Researcher: What surface does this minibinder cover on its target, the DNA repair protein RecO from a Paracoccaceae bacterium?
The target sequence is MDWQDTGFFLSAKPYGEHAAIASVMTKHHGKRSGMIWNAKSKKMASILTEGNQLSIVWRARLHELLGTFKVELEKQRTEIVFSGPIALNALNSICTLLDSLLPQFDPHRKLYTETVRLLDRINSTQNWLIDYLEWEILLLKEIGFGLDLEKCAVTNSEKNLAYISPKSGCAVSREGAGEWASKLFPLPQCMLSGKVKEQEEILDGLLITGHFLKKGFHPHSGLPKLPHSRLRLESSIRKKLPK
The starting binder is MKVIKLKLEEEKKIEEWEYNGLRLRVEVERLSESKIRFRASPLSPNAEVNIDLELPFEPEGVAYPLVEVPLKDLETGQSYILYVRVKVYNDNPI

This is the structural model for those sequences.
Amino acid sequence: MDWQDTGFFLSAKPYGEHAAIASVMTKHHGKRSGMIWNAKSKKMASILTEGNQLSIVWRARLHELLGTFKVELEKQRTEIVFSGPIALNALNSICTLLDSLLPQFDPHRKLYTETVRLLDRINSTQNWLIDYLEWEILLLKEIGFGLDLEKCAVTNSEKNLAYISPKSGCAVSREGAGEWASKLFPLPQCMLSGKVKEQEEILDGLLITGHFLKKGFHPHSGLPKLPHSRLRLESSIRKKLPK
Amino acid sequence: MKVIKLKLEEEKKIEEWEYNGLRLRVEVERLSESKIRFRASPLSPNAEVNIDLELPFEPEGVAYPLVEVPLKDLETGQSYILYVRVKVYNDNPI
């Protein structure tokens, strides 16, 4: 069987001398893997770069589950690589989180659309880090760890939302928290408003989203860990803060 | 992906979903603090689905088992995998 779609490049693993197994995020067919037989050519190596927008034709041969990609470049995003460590780390984090956390074949059209939007906004708007945080919130929802930030889980009120439960991901009002307040994450107001007063709020938000994203990486034994690219993003943002 | 929540006070949760034109009933039942029963069954004549699983998990305040639900549209022959995140609350610190 075959299909055609638009998508962006996530990763590739070498396969033999000349081929690679590529992972792509597609608009209509979800995250997909496929063989690229001439992956080491000069032209193909430049095309197979994180975040590049691709035209993708997928074909499966008889008795073959993986299939083959034919790809053409629709839009390159290589300028992000030269835009500093925060932008590069965000690009790497986006691609790694999608590649690691999304099941194959499961369509995620809203996540796809918002990821393309974010990729095009990296380092092209002044406050794109809030867009990145909002993207992680959407990713959590798409993988089943959605935060419930509309009302207090205790009082059902929409007022005075001050905390998030690290267990449930539900917002808690100041009144609803009571003595539990010390066991809850303080809710950065930028996660409700989309406005950032201080850049530390982004890191506070990423602490929360990171806590829940780890649950998607839970190994059979040991503690869940975020990928290195996501940790580098957090670290590079922290290094850039004044003080 | 679909999410079904089983709250601390609930012994059983039943939801009716539509996925790609296929209607199904999904049930989660608390068997113990460390085990649930997950069932999925058809609600429309075109839906082929039959899942009945017991899912063990380590006790904690909230658990997040992920279930794969194979579905088939009997009219088109199209197959799908519906991913279901089950949120199970074993305590409620808030």

Modeller: Mostly loops: one around target Pro103 and Asp106, another leading from the helix at Ile143 through Gly144 and Phe145 to Asp148, and a hydrophobic patch of Val154, Val172 and Trp180. Every structure and verdict on binding here is computed, with no measurement behind it.

Researcher: What happens in the first round, with binder Met1 to Arg and Lys5 to Met?

Modeller: Predicted affinity falls sharply. Met1, at the binder's tip, lies against target Pro103 and Ile143, while Lys5, in the first strand, forms a salt bridge with target Asp148. The mutations put charge beside a nonpolar spot and remove it from an ion pair. Either could hurt, and the variant has no reliable pose to examine.

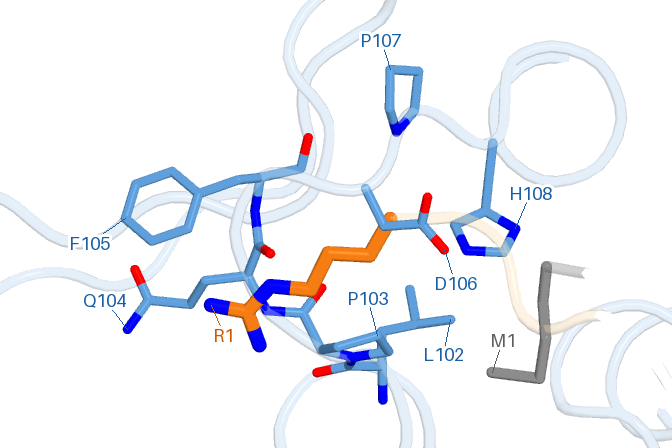
Met1 to Arg, overlaid on the earlier pose near target Pro103 and Asp106, with the old side chain gray, the new one orange and the target blue. Dashes in these pictures mark polar contacts in a single prediction; some don't hold up in repeat predictions, and the text doesn't count them.

Researcher: And Met1 to Phe, Tyr83 to Trp and Arg85 to Ser?

Modeller: A large predicted loss, with the binder's placement uncertain. In the seventh strand, Tyr83 rests on target Pro103 and Asp106, and Arg85 hydrogen bonds to the Ile143 backbone while lying along Gly144 and Phe145. Serine lacks that reach, and the bulkier rings may fit poorly, but the effects can't be separated.

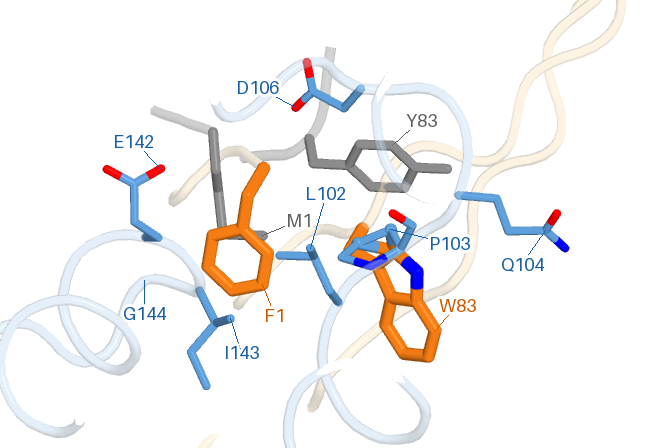
Met1 to Phe and Tyr83 to Trp beside target Pro103, Asp106 and Ile143.

Researcher: What about Val3 to Phe with Pro93 to Phe?

Modeller: Predicted affinity is essentially unchanged. In the first strand, Phe3 keeps valine's contact with target Gly144 and adds Ile143. Loop residue Phe93 reaches target Ala153 and Ser168, where proline had no steady partner, and the Met1 backbone gains a hydrogen bond to target Asp106. The added contact brings no net benefit, so the starting sequence remains the working design.

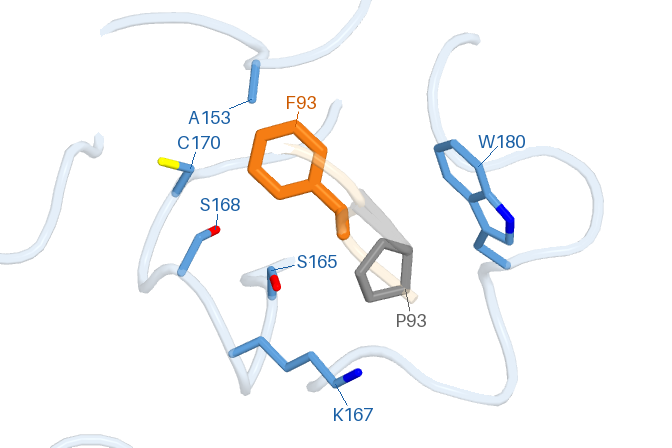
Pro93 to Phe near target Ala153 and Ser168.

Researcher: How do Arg85 to Trp and Ile94 to Thr fare?

Modeller: They are predicted to destabilize the complex severely, and no dependable pose emerges. Ile94, the binder's terminal residue, sits on target Val154, Val172 and Trp180, which probably suit it better than a smaller, polar threonine. Tryptophan may also be unable to copy the bond from Arg85 to the target backbone.

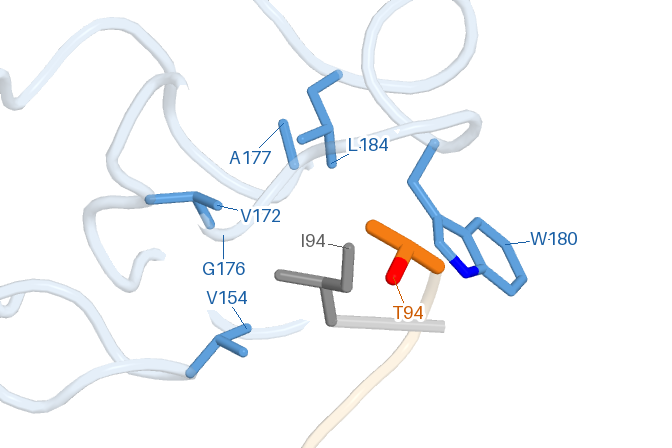
Ile94 to Thr, overlaid on the earlier pose near target Val154, Val172 and Trp180.

Researcher: Next, Met1 to Tyr, Val62 to Glu and Tyr83 to Val?

Modeller: That is a much poorer predicted binder, with no trustworthy placement. Met1 and Tyr83 both cover target Pro103, so reshaping them together may spoil that fit. Val62, in the sixth strand, has no consistent target contact at this stage, and the effect of its new charge is unknown.

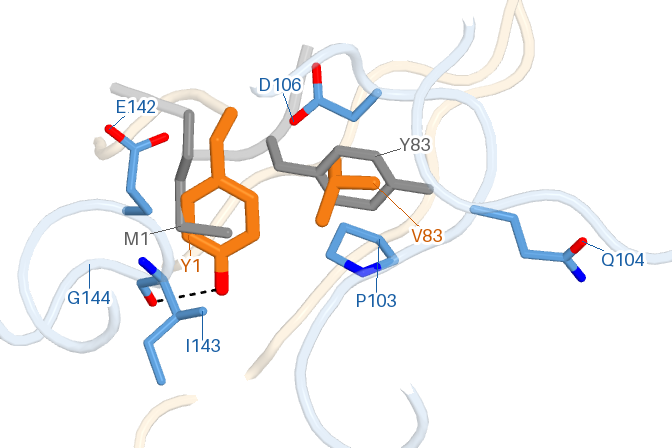
Met1 to Tyr and Tyr83 to Val near target Pro103, Asp106 and Ile143.

Researcher: What does Pro65 to Leu do?

Modeller: Predicted affinity rises, and Leu65 enters the working design. Neither residue steadily touches the target, so contacts don't explain it. Proline lacks the backbone NH used in strand pairing, and leucine may steady the sixth strand, where neighbouring Tyr64 meets target Phe145 and Lys215.

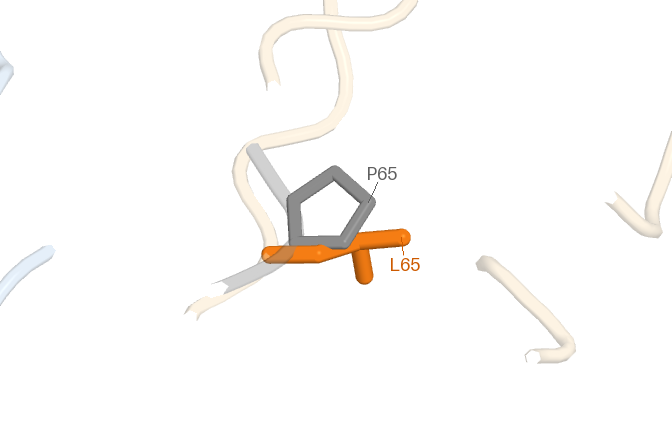
Pro65 to Leu, with no target residue close enough to show.

Researcher: On that background, Tyr83 to Ser and Lys87 to Glu?

Modeller: Predicted affinity is far lower, and the pose becomes unreliable. Serine gives up the ring that covers target Pro103 and Asp106 and, in the working design, hydrogen bonds to the Gln104 backbone. Lys87, further along that strand, only grazes target Gly144 to Gly146, but glutamate might be repelled by the backbone oxygens there.

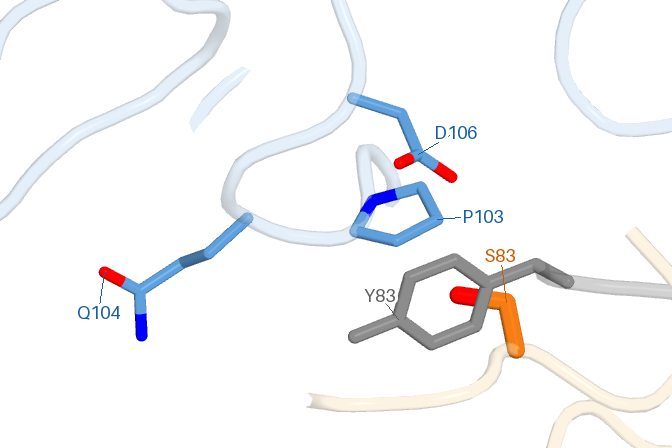
Tyr83 to Ser beside target Pro103, Gln104 and Asp106.

Researcher: And Val3 to Leu, Arg85 to Asn and Asn92 to Ser?

Modeller: Predicted affinity drops steeply, with no convincing pose. Val3 now just brushes target Gly144, as loop residue Asn92 does target Lys167. Arg85 has more to lose, and asparagine is probably too short to reach the Ile143 backbone, though this round doesn't isolate it.

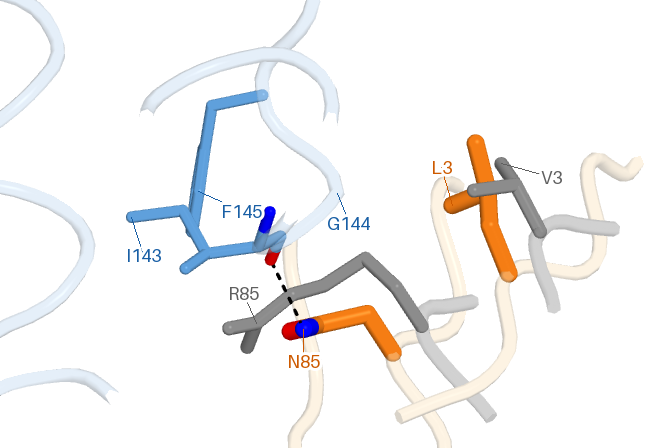
Arg85 to Asn and Val3 to Leu near target Ile143, Gly144 and Phe145.

Researcher: What about Arg85 to Gln with Lys87 to Glu?

Modeller: The predicted loss is large, and the binder can't be placed with confidence. Glutamine can donate hydrogen bonds, but it is shorter than arginine and neutral. With Glu87, the strand turns from positive to negative over target Ile143 to Gly146, a plausible mismatch for backbone carbonyls.

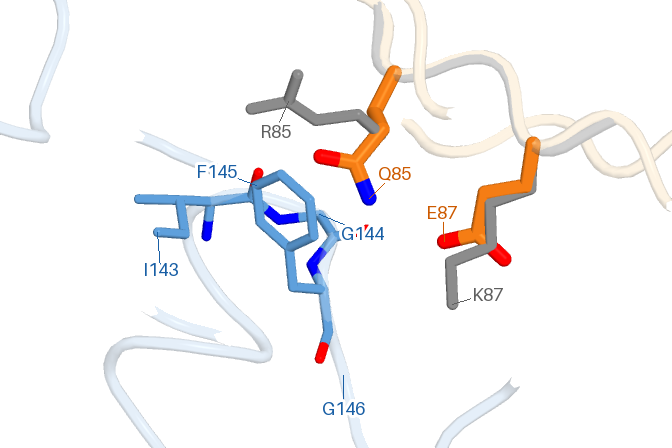
Arg85 to Gln and Lys87 to Glu, overlaid on the earlier pose along target Ile143 to Gly146.

Researcher: Now Ile36 to Val and Lys87 to Arg?

Modeller: This is a better predicted binder, and both mutations are kept. Where lysine made glancing contact, Arg87 hydrogen bonds to the backbones of target Gly146 and Ser168; its broad guanidinium group can bridge separate loops. Binder Val62 loses a contact with target Lys167. Position 36, in the fourth strand, has no steady target contact either way, so arginine is the likelier cause, though it isn't tested alone.

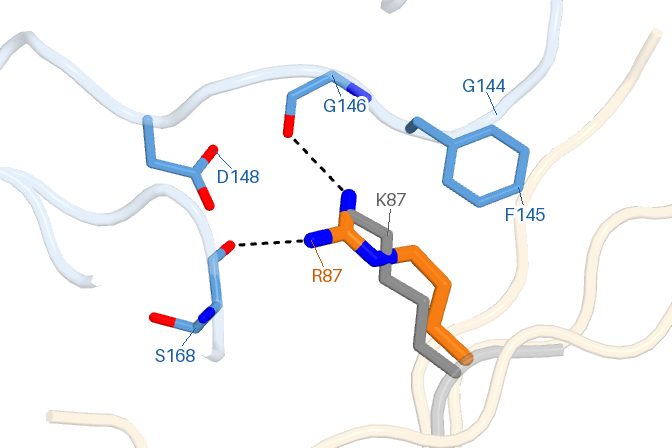
Lys87 to Arg near target Gly146 and Ser168.

Researcher: Does Ile14 to Val matter?

Modeller: Predicted affinity holds about level, so Ile14 stays. Neither side chain at this second-strand position engages the target. The hydrogen bond from the Met1 backbone to target Asp106, present in the working design, disappears at no evident cost.

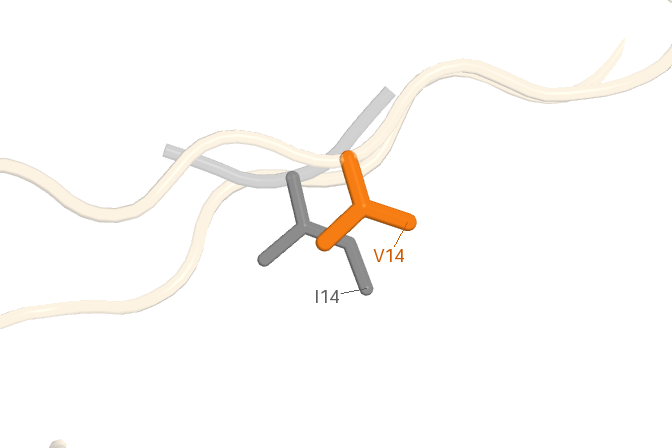
Ile14 to Val, with no target residue within drawing range.

Researcher: And Trp17 to Phe with Tyr19 to Arg?

Modeller: A predicted gain, and both join the working design. In the second strand, Tyr19 only skims target Asp106 and Pro107, whereas Arg19 settles against Pro107. Its charge may suit the nearby aspartate, although no salt bridge appears. Position 17 makes no steady target contact before or after, and its share is unknown.

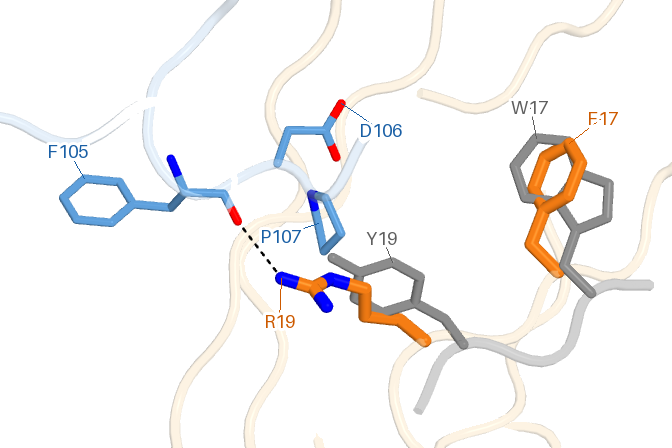
Tyr19 to Arg and Trp17 to Phe near target Asp106 and Pro107.

Researcher: What comes of Tyr64 to Asp and Tyr83 to Arg?

Modeller: Predicted affinity falls a long way. Asp64 still touches target Phe145 but loses tyrosine's contact with Lys215 and its hydrogen bond to the Lys167 backbone. Arg83 keeps the old contacts and adds a salt bridge to target Asp106, as does Arg19, which leaves Pro107. Despite small packing gains elsewhere, the bonds from Arg87 to target Gly146 and from Met1 to Asp106 go. The new ion pairs apparently can't make up for losing the rings.

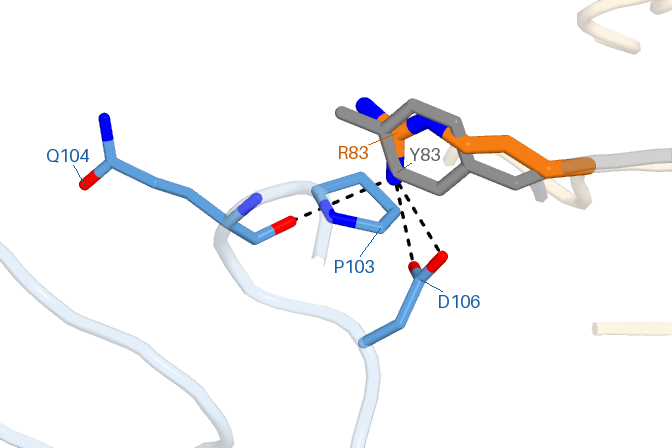
Tyr83 to Arg beside target Pro103, Gln104 and Asp106.

Researcher: How about Met1 to Arg with Tyr89 to Trp?

Modeller: The pair is predicted to destabilize the complex greatly, leaving the pose unresolved. Arginine again brings charge to target Pro103 and Ile143, which may prefer methionine. Tyr89, in the seventh strand, scarcely meets target Ser168, but a larger ring there could also contribute.

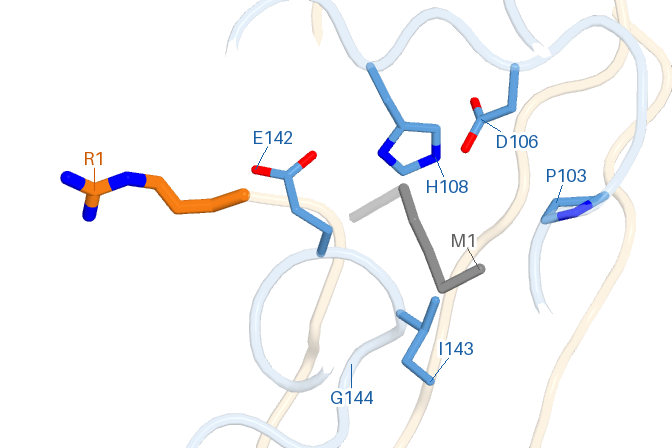
Met1 to Arg, overlaid on the earlier pose near target Pro103, Asp106 and Ile143.

Researcher: And Arg85 to Val by itself?

Modeller: Predicted affinity is much lower. Valine touches target Gly144 but loses Phe145 and the hydrogen bond to Ile143. Other contacts shift: Arg87 gains a bond to the target's Gly144 backbone, Arg19 trades Pro107 for Asp106, and Tyr64 and Met1 lose hydrogen bonds. This lone mutation shows that Arg85 matters in the predictions, probably for its length and its hydrogen-bonding tip together.

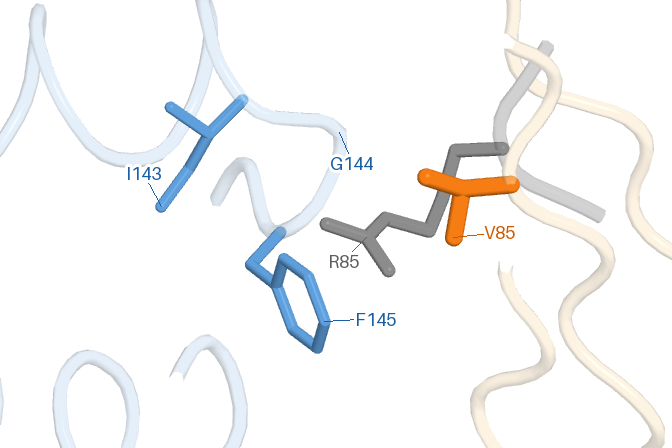
Arg85 to Val near target Ile143, Gly144 and Phe145.

Researcher: What about Leu8 to Trp, Glu11 to Lys and Leu53 to Lys?

Modeller: Predicted affinity is higher, and all three are carried forward. Positions 8 and 11 lie in a loop and 53 in the fifth strand, none in steady contact with the target before or after. Tyr64 even loses its hydrogen bond to target Lys167, so the contacts leave this gain unexplained.

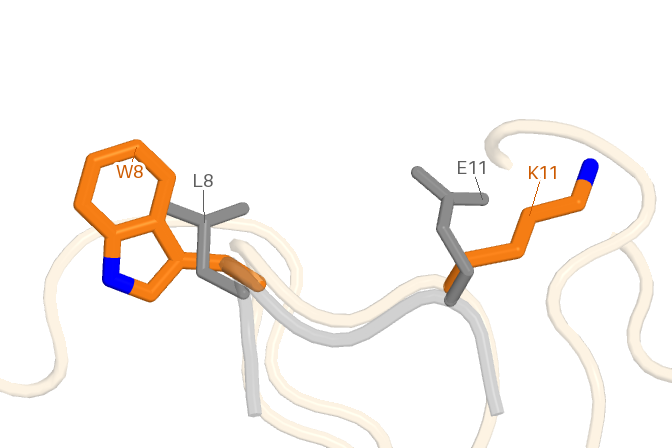
Leu8 to Trp and Glu11 to Lys, with no target residue near enough to draw.

Researcher: Which design comes out best overall?

Modeller: That one, a far better predicted binder than the start, with a confidently modelled interface. It carries Trp8, Lys11, Phe17, Arg19, Val36, Lys53, Leu65 and Arg87.
Its sequence is MKVIKLKWEEKKKIEEFERNGLRLRVEVERLSESKVRFRASPLSPNAEVNIDKELPFEPEGVAYLLVEVPLKDLETGQSYILYVRVRVYNDNPI

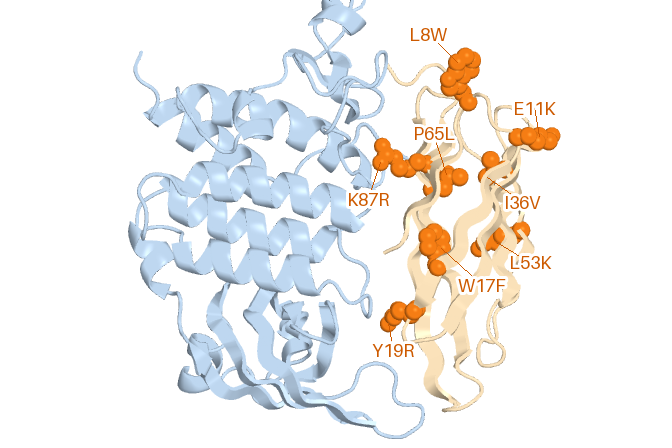
The final complex, with the target pale blue, the binder pale orange and the side chains that differ from the start as orange spheres.

Researcher: So what does this target want from a binder?

Modeller: The predictions favor long hydrogen-bond donors facing its backbone: binder Arg85 at target Ile143, the best-supported requirement, and Arg87 at Gly146 and Ser168. They also favor keeping Met1 and aromatic Tyr83 on target Pro103, Tyr64 on Phe145 and Lys215, hydrophobic Ile94 on the Trp180 patch, and positive Lys5 at Asp148, though these are only changed in combination.

In the final model, binder Arg19 covers target Pro107, Val62 rests on Lys167 and Ser168, Asp91 pairs with Lys167, and the binder's tail backbone bonds to Ser165, Lys167 and Ser168. Changes away from the interface can help too, as Leu65 does.

The predictions argue against replacing Arg85 and, less directly, against acid at binder positions 64 or 87 and charge or rings at position 1. Extra contacts or salt bridges alone are no assurance of higher predicted affinity.